The target was a bacterial thioredoxin, a small protein that reduces disulfide bonds in other proteins. The site lay on a short helix and the loops around it, with one strand at its edge. The binder was a nanobody of 117 residues. All structures and binding effects described here were computed, and none was measured.

Target sequence: MSKSVMFFKSKSCPNCKQVEPVFNETIKHYKDNISATTVDITEDVQKAIDNGVMSVPTLIFFKDDIEVKRLTGVVPKDKIIQVIEGL

Starting nanobody: QVQLQESGGGLVQPGGSLRLSCAASGSITSNNVVGWYRQAPGKQREPVAISFIHGLLVYAEPVKGRFTISRDNAQNKVYLQMNSLKPEDTAVYYCWLRKRGSRTISWGQGTQVTVSS

Backbone model:
Amino acid sequence: MSKSVMFFKSKSCPNCKQVEPVFNETIKHYKDNISATTVDITEDVQKAIDNGVMSVPTLIFFKDDIEVKRLTGVVPKDKIIQVIEGL
Amino acid sequence: QVQLQESGGGLVQPGGSLRLSCAASGSITSNNVVGWYRQAPGKQREPVAISFIHGLLVYAEPVKGRFTISRDNAQNKVYLQMNSLKPEDTAVYYCWLRKRGSRTISWGQGTQVTVSS
């Protein structure tokens, strides 16, 4: 069974700058349980399109390569943890 | 399904400009992601310019600084201004739209752009 999360961002996104350090710190505590990928949509717009991304920041959570949840905008650490713990 | 029709393609010399238009059969709103793809002969269709929601614009590296995507939601139109055209820009250009809450993508029929001396 695999668990993963994709974090979609862009360089000039103020909300991404708020979420990214919170996301990175949170994932650090779960590194043995969930793999994380960060995608800059200005560098790989096709991956954003393939995953149905509408805006940044967006977190997409997967279990066995199937999307189970997505969070958009500025999200608190507790919400990210809640989603990870429910995978 | 929104139907899309491109226009404004044609033959232009290197260094020239073209403006592509895309007419939508339904409403285009700020909750739509819209954009342009292109397909050169023998190549896969590739993204050119995408307008995400909340005003975020993303351009493919080869067109950055030369192409500008815009939209007129009141007229249900999407535009691609193409300046400083190069032979490498020769392709069929497709308009593209995704509505919020839908995984379904609407594509236009395509318009040919040829950049040649």

Residues are numbered sequentially along each chain, without an antibody numbering scheme. At the start, the nanobody's CDR2 loop lay across target I41, V45 and M54, while its framework and CDR3 met target I49. Each step changed the nanobody and was compared with the current lead, the best design up to that point.

## Step 1: R103→S

R103, in CDR3, formed a salt bridge with target E67 but also sat near the positive charge of target R70. With serine there, predicted binding was about the same, and the starting design remained the lead. S103 made no steady contact with the target. The lost attraction and the relieved repulsion may have roughly cancelled.

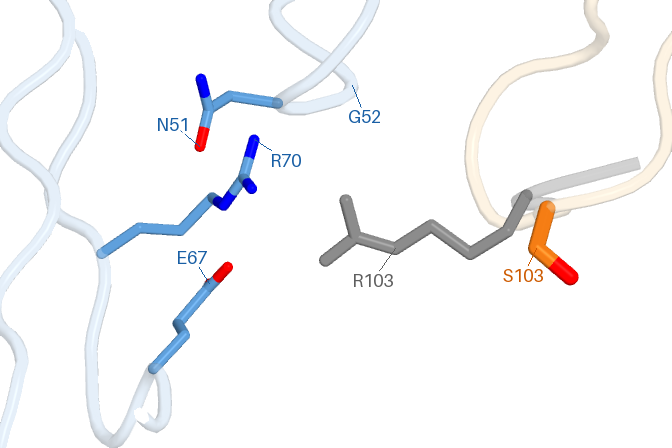
R103→S near target E67 and R70, with the old side chain in gray, the new one in orange and target residues in blue. Throughout, dashed lines are the polar contacts of just the one model drawn; the text goes by what most predictions agree on, which may be fewer bonds.

## Step 2: V33→G and R103→K

V33, in CDR1, rested against target M54, and R103 lay by target E67 and R70. The pair was computed to be highly unfavorable and was dropped. The nanobody no longer had a reliably modelled position on the target. Since lysine keeps a charge that step 1 suggested was dispensable, losing the valine side chain was the likelier cause, although neither substitution was tested alone.

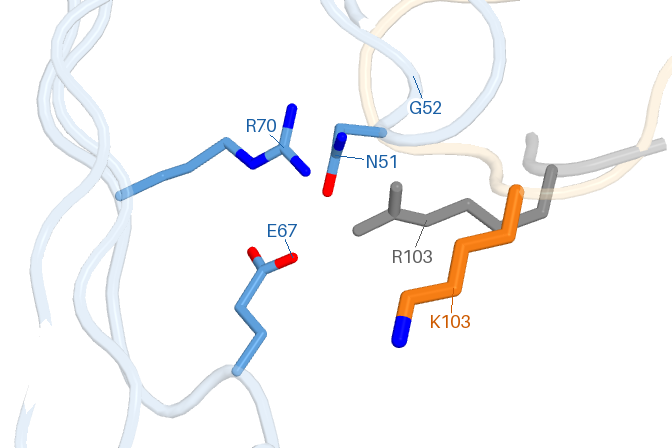
R103→K with target N51, G52, E67 and R70.

## Step 3: L56→E and G101→A

L56, in CDR2, packed against target I41, while G101, in CDR3, had no lasting contact. This design was predicted to bind better and became the current lead, carrying both substitutions forward.

E56 hydrogen-bonded to target S10 and S12, whereas A101 still made no steady contact. Nanobody H54 also came to touch target S55, and nanobody Y37 lost its hydrogen bond to target Q46. A carboxylate suits a loop offering serine hydroxyls, but alanine could also have helped by stiffening CDR3, so the credit could not be assigned.

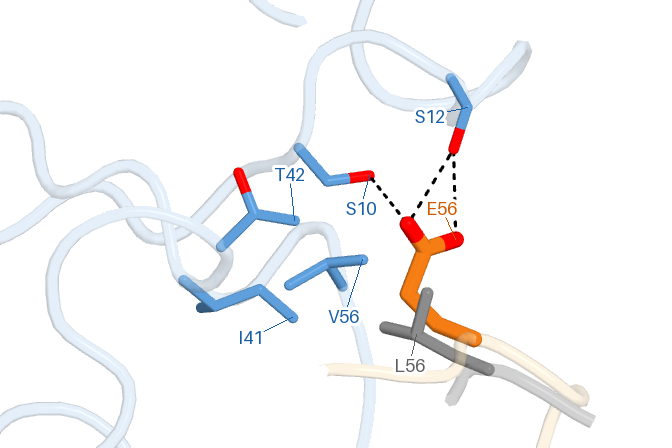
L56→E with target S10, S12, I41, T42 and V56.

## Step 4: I53→P

I53, in CDR2, packed against target M54 and S55, and its backbone hydrogen-bonded to that of M54. Proline was expected to hurt severely and was rejected. No dependable arrangement of the complex emerged. Proline lacks an amide hydrogen and restricts the backbone, so it probably disrupted the pairing of the two chains.

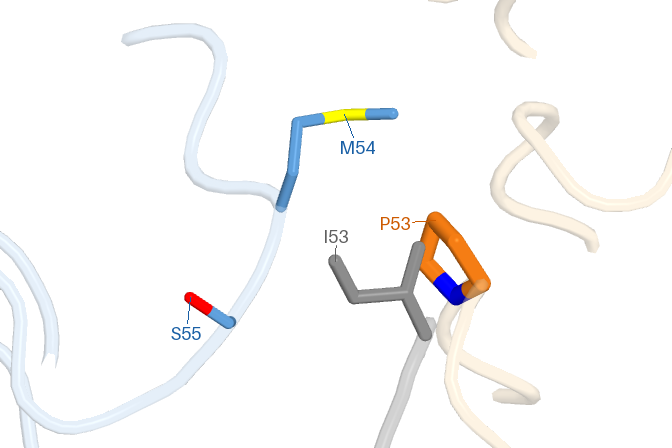
I53→P beside target M54 and S55.

## Step 5: I53→F

The same isoleucine, lying against target M54 and S55, was changed to phenylalanine. Predicted binding was much weaker, so isoleucine stayed. F53 kept both the backbone hydrogen bond and the packing, and the contacts therefore did not explain the loss. A rigid aromatic ring may have fitted this spot poorly.

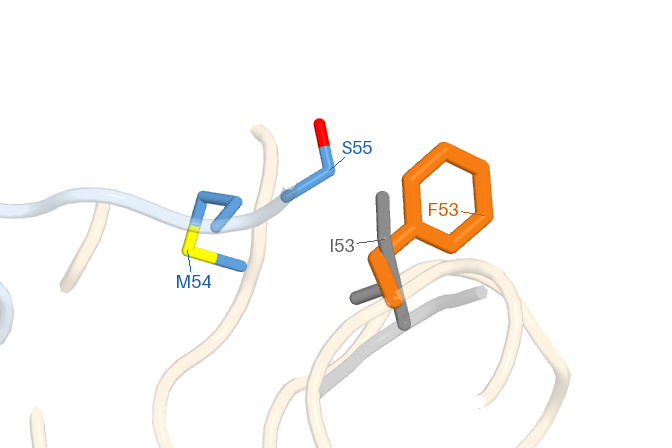
I53→F beside target M54 and S55.

## Step 6: V58→N

V58, in CDR2, sat against target I41, T42 and V45. The predicted effect of asparagine was strongly negative, and the lead was unchanged. N58 still touched V45 and now hydrogen-bonded to the backbone of I41 and T42. Those bonds probably failed to repay the cost of taking an amide out of water and placing it on a largely nonpolar patch.

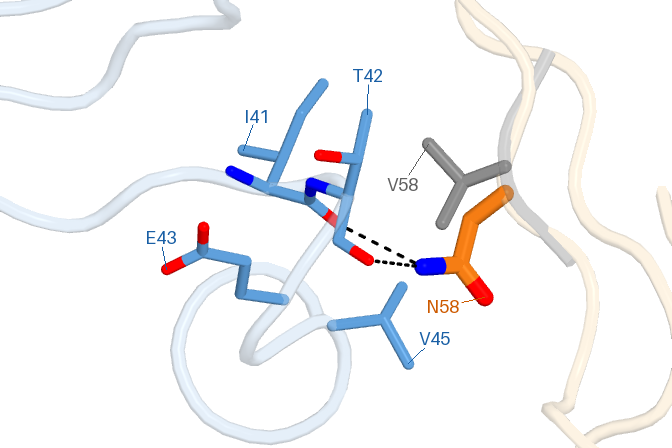
V58→N with target I41, T42, E43 and V45.

## Step 7: F52→V and R103→Y

F52, in CDR2, nestled among target I41, V45, V53 and M54. In the current lead, R103 touched target G52 and remained near target R70. The double variant was predicted to bind far worse and was discarded.

The nanobody docked differently, with V52 against target E67 and R70 and Y103 making no steady contact. Valine was plausibly too small to fill the space left by the ring, though the tyrosine's share could not be separated.

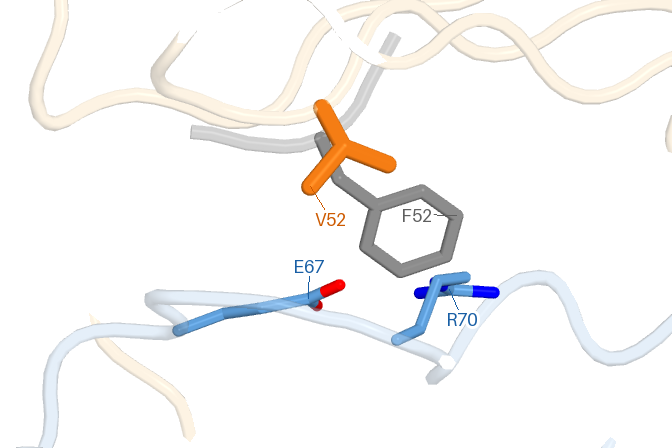
F52→V near target E67 and R70, with the old binder laid onto the new pose.

## Step 8: I53→L

Leucine replaced I53, which packed on target M54 and S55 and paired with the M54 backbone. The substitution was computed to be favorable, and L53 joined the current lead.

The backbone hydrogen bond and M54 packing survived. Nanobody residues 53 and 54 both lost touch with target S55, while nanobody F52 gained contact with target A48. Leucine branches farther from the backbone than isoleucine, which may have let CDR2 settle more comfortably without adding bulk.

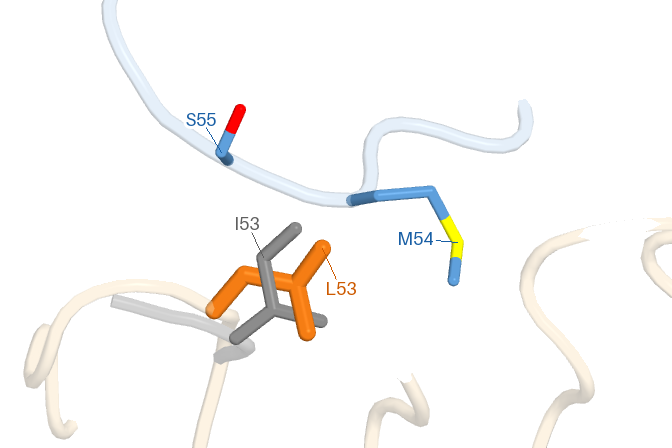
I53→L beside target M54 and S55.

## Step 9: E56→Q

E56 hydrogen-bonded to target S10 and S12 and, in this lead, packed against target V56. Glutamine left predicted binding essentially unchanged, so glutamate was retained. Q56 kept the S10 bond and the V56 contact but lost the S12 bond. Neither that bond nor the negative charge appeared essential.

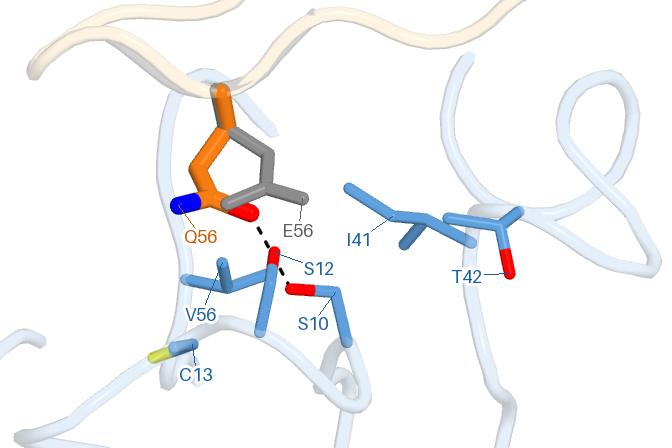
E56→Q with target S10, S12, C13, I41, T42 and V56.

## Step 10: L53→Y

L53 met target M54 through both its backbone and its side chain. Tyrosine was expected to hurt greatly and was not kept. Y53 preserved the backbone bond but packed on target S55 instead of M54, and nanobody F52 lost contact with target V53. Together with step 5, this suggested that the position accommodated aliphatic side chains much better than aromatic rings.

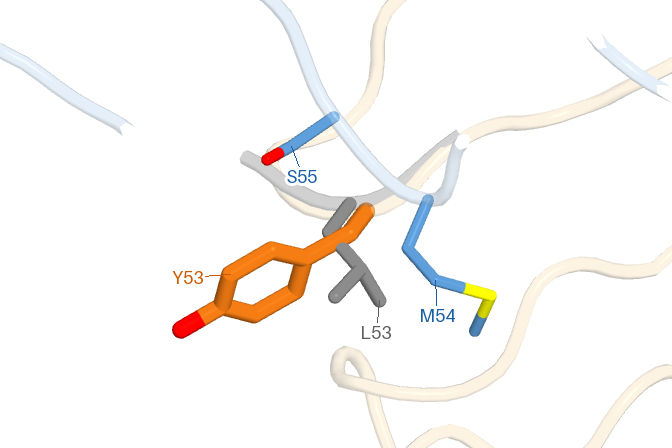
L53→Y beside target M54 and S55.

## Step 11: T104→P

T104, in CDR3, had no steady contact with the target. Predicted binding was stronger with proline, and this variant became the current lead.

P104 made no steady contact either, but its surroundings changed. Nanobody Y37 regained its hydrogen bond to target Q46, nanobody R103 was no longer close to target R70, and nanobody R100 left target M54. Proline probably acted indirectly, restricting CDR3 to a shape that suited the rest of the interface.

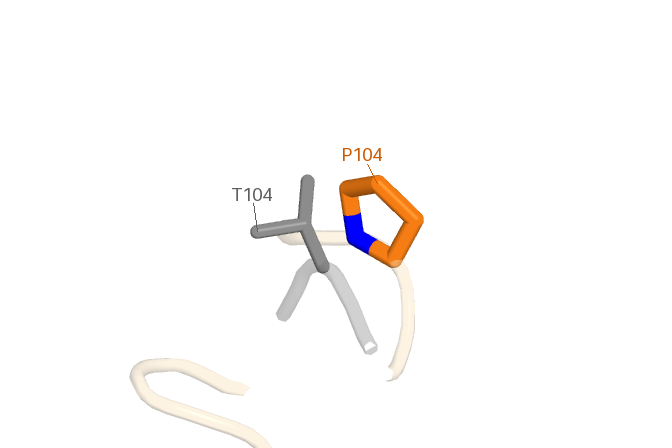
T104→P, with no target residue close enough to be drawn.

## Step 12: I105→W

I105, in CDR3, only grazed target I49. The tryptophan variant was predicted to bind worse and was set aside. Despite its size, W105 made equally slight contact with I49. The contacts gave no clear cause for the loss, though the ring may have crowded its nanobody neighbors.

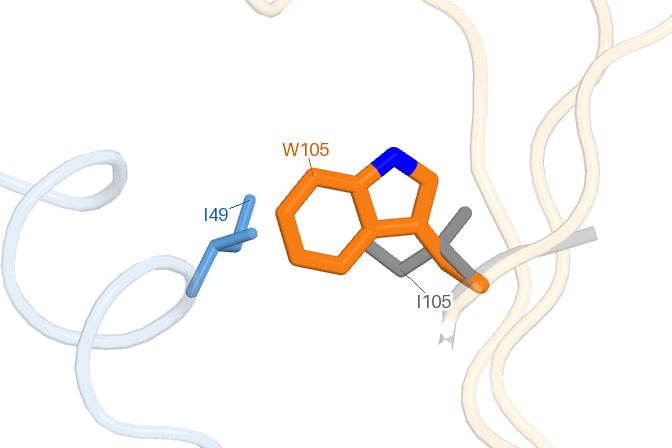
I105→W near target I49.

## Step 13: F52→N

F52 now packed against target I41, V45, A48, V53 and M54. Asparagine was computed to be very unfavorable, and phenylalanine stayed. The nanobody shifted to another pose, in which N52 merely brushed target E67 and R70. This substitution came alone, so it supported the idea from step 7 that the ring anchored the nanobody in this hydrophobic patch.

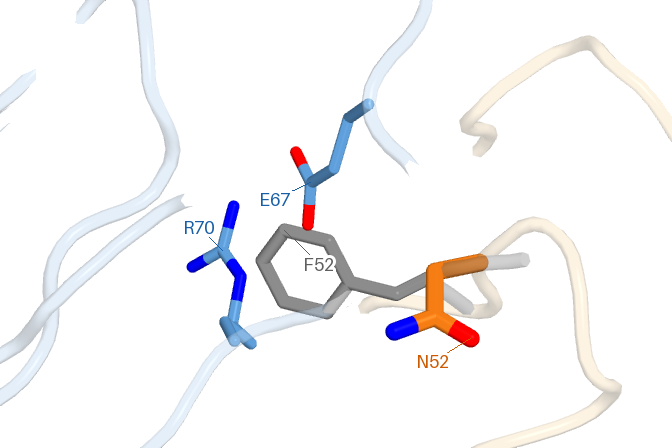
F52→N near target E67 and R70, with the old binder laid onto the new pose.

## Step 14: V33→M and R98→I

V33 and the CDR3 residue R98 both touched target M54, and R98 also hydrogen-bonded to the backbone of target I49. The predicted effect was large and negative, so neither substitution was carried forward.

M33 and I98 still packed on M54, but the hydrogen bond was gone and nanobody W96 lost contact with I49. Isoleucine cannot replace arginine as a side-chain donor, and the longer methionine may have crowded M54. Either or both could have been responsible.

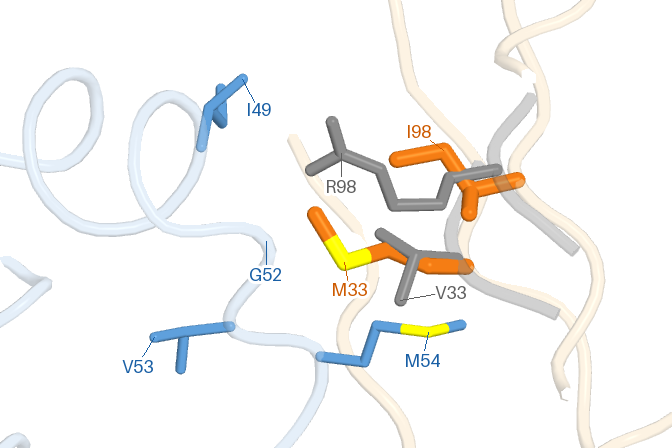
R98→I and V33→M with target I49, G52, V53 and M54.

## Step 15: A101→Y

A101 lightly brushed target G52, M54 and R70. Tyrosine was expected neither to help nor to hurt appreciably, and the lead kept alanine. Y101 packed against G52 and R70, but added contact at this edge of the site apparently offered little net benefit.

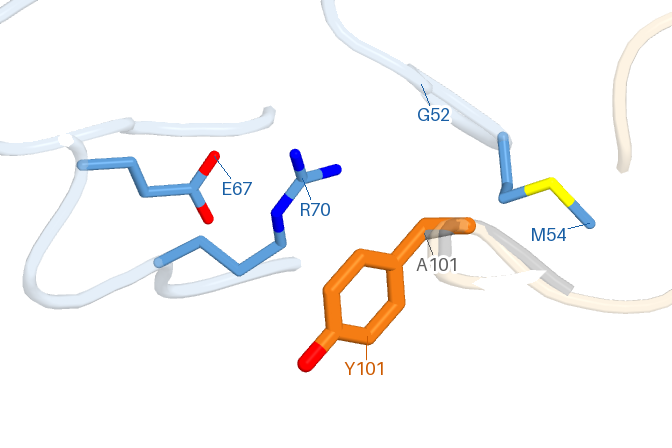
A101→Y with target G52, M54, E67 and R70.

## Step 16: V33→D

V33, still resting on target M54, was changed to aspartate. Predicted binding was far weaker, and the variant was rejected. The complex could no longer be modelled with confidence. Placing a carboxylate against methionine would strip away its water without supplying a compensating charge, which probably explained the loss.

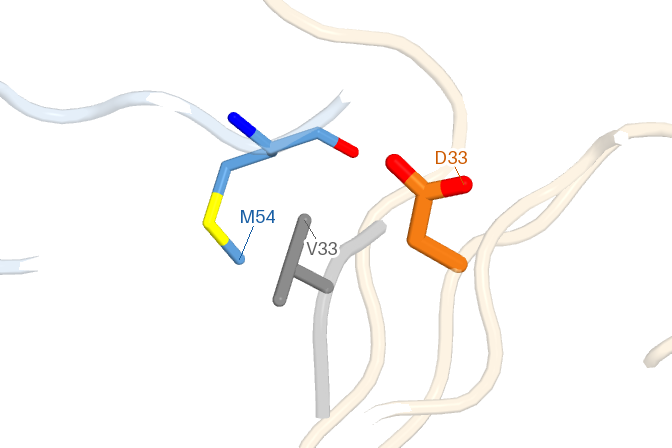
V33→D beside target M54.

## Step 17: K99→L

K99, in CDR3, made only glancing contact with target M54. Leucine was computed to be roughly neutral and was not adopted. L99 remained just as marginal, suggesting that this side chain was too far from the target for its charge or hydrophobicity to matter much.

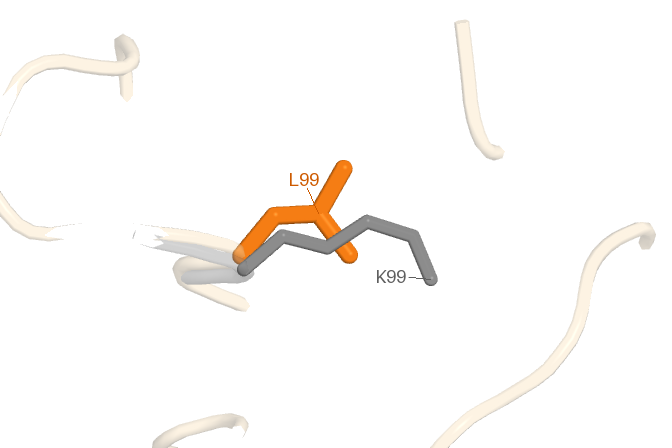
K99→L, with no target residue close enough to be drawn.

## Step 18: V33→N

Asparagine took the place of V33 against target M54. This design was predicted to bind worse, so valine remained. N33 kept the packing and added hydrogen bonds to the backbone of target V53 and M54. Being uncharged and able to donate hydrogen bonds may have made it less damaging than aspartate, but the spot still seemed to prefer a nonpolar side chain.

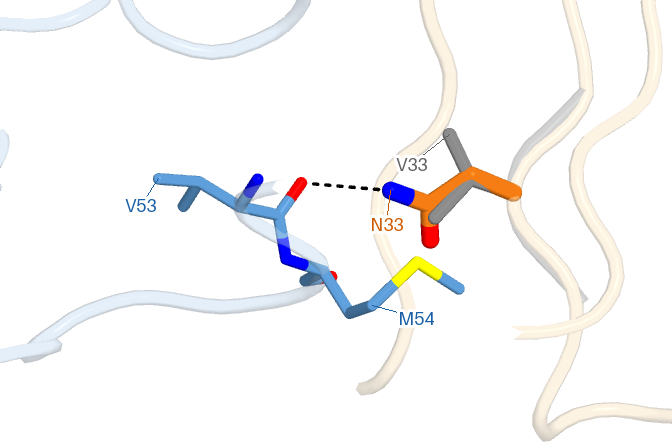
V33→N with target V53 and M54.

## Step 19: F52→Y

F52, surrounded by target I41, V45, A48, V53 and M54, gained a hydroxyl by becoming tyrosine. The predicted effect was negative, and the current lead stood.

Y52 held on to I41, V53 and M54 but lost V45 and A48. Nanobody I50 also lost target V45, while nanobody P47 gained target I49. The ring apparently preserved the pose, but its hydroxyl may have pushed it away from the helix.

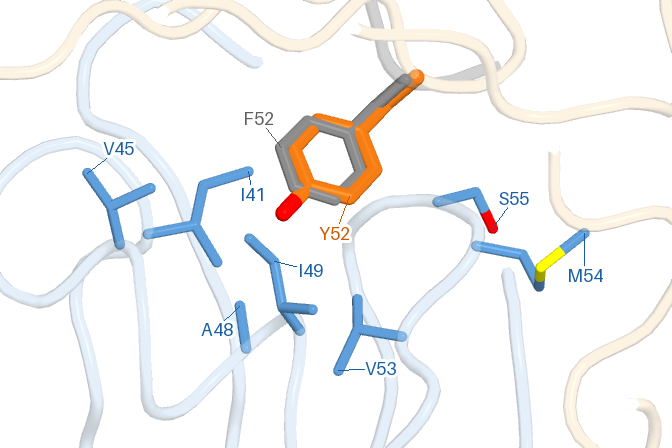
F52→Y with target I41, V45, A48, I49, V53, M54 and S55.

## The resulting design

The best design came from step 11 and carried I53→L, L56→E, G101→A and T104→P. It was predicted to bind far better than the starting nanobody, with a confidently modelled interface.

Final nanobody: QVQLQESGGGLVQPGGSLRLSCAASGSITSNNVVGWYRQAPGKQREPVAISFLHGELVYAEPVKGRFTISRDNAQNKVYLQMNSLKPEDTAVYYCWLRKRASRPISWGQGTQVTVSS

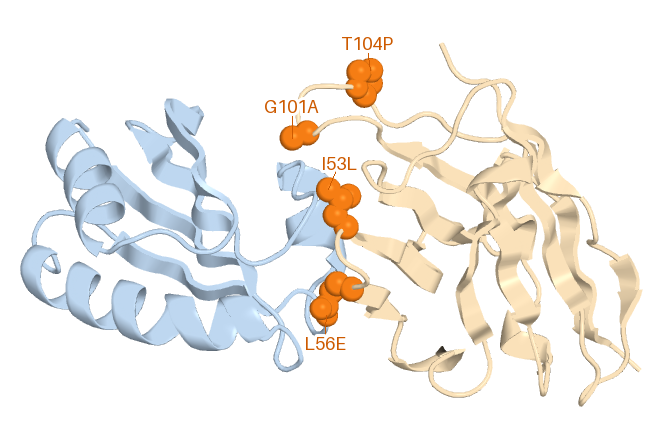
The final complex, with the target in pale blue, the nanobody in pale orange and the side chains that differ from the start as orange spheres.

## What the predictions favored

The predictions favored a closely fitted nonpolar center. Nanobody position 52 needed phenylalanine among target I41, V45, A48, V53 and M54. Position 53 did best with leucine, its backbone paired with target M54. Compact, nonpolar valines suited position 33, against target M54, and position 58, against target I41, T42 and V45.

Around this center, a long polar side chain, glutamate or glutamine, suited position 56 beside target S10. Nanobody Y37, P47, I50, W96 and R98 covered the target helix, with Y37 hydrogen-bonding to target Q46 and R98 to the backbone of target I49, although none of them was varied alone. In CDR3, proline was favored at 104, probably for loop shape, while positions 99, 101 and 103 tolerated the single substitutions tried.

The predictions argued against shrinking or hydroxylating the ring at 52, proline or aromatic rings at 53, and tryptophan at 105. They also disfavored polar or charged replacements for the valines at 33 and 58, even when these made new hydrogen bonds.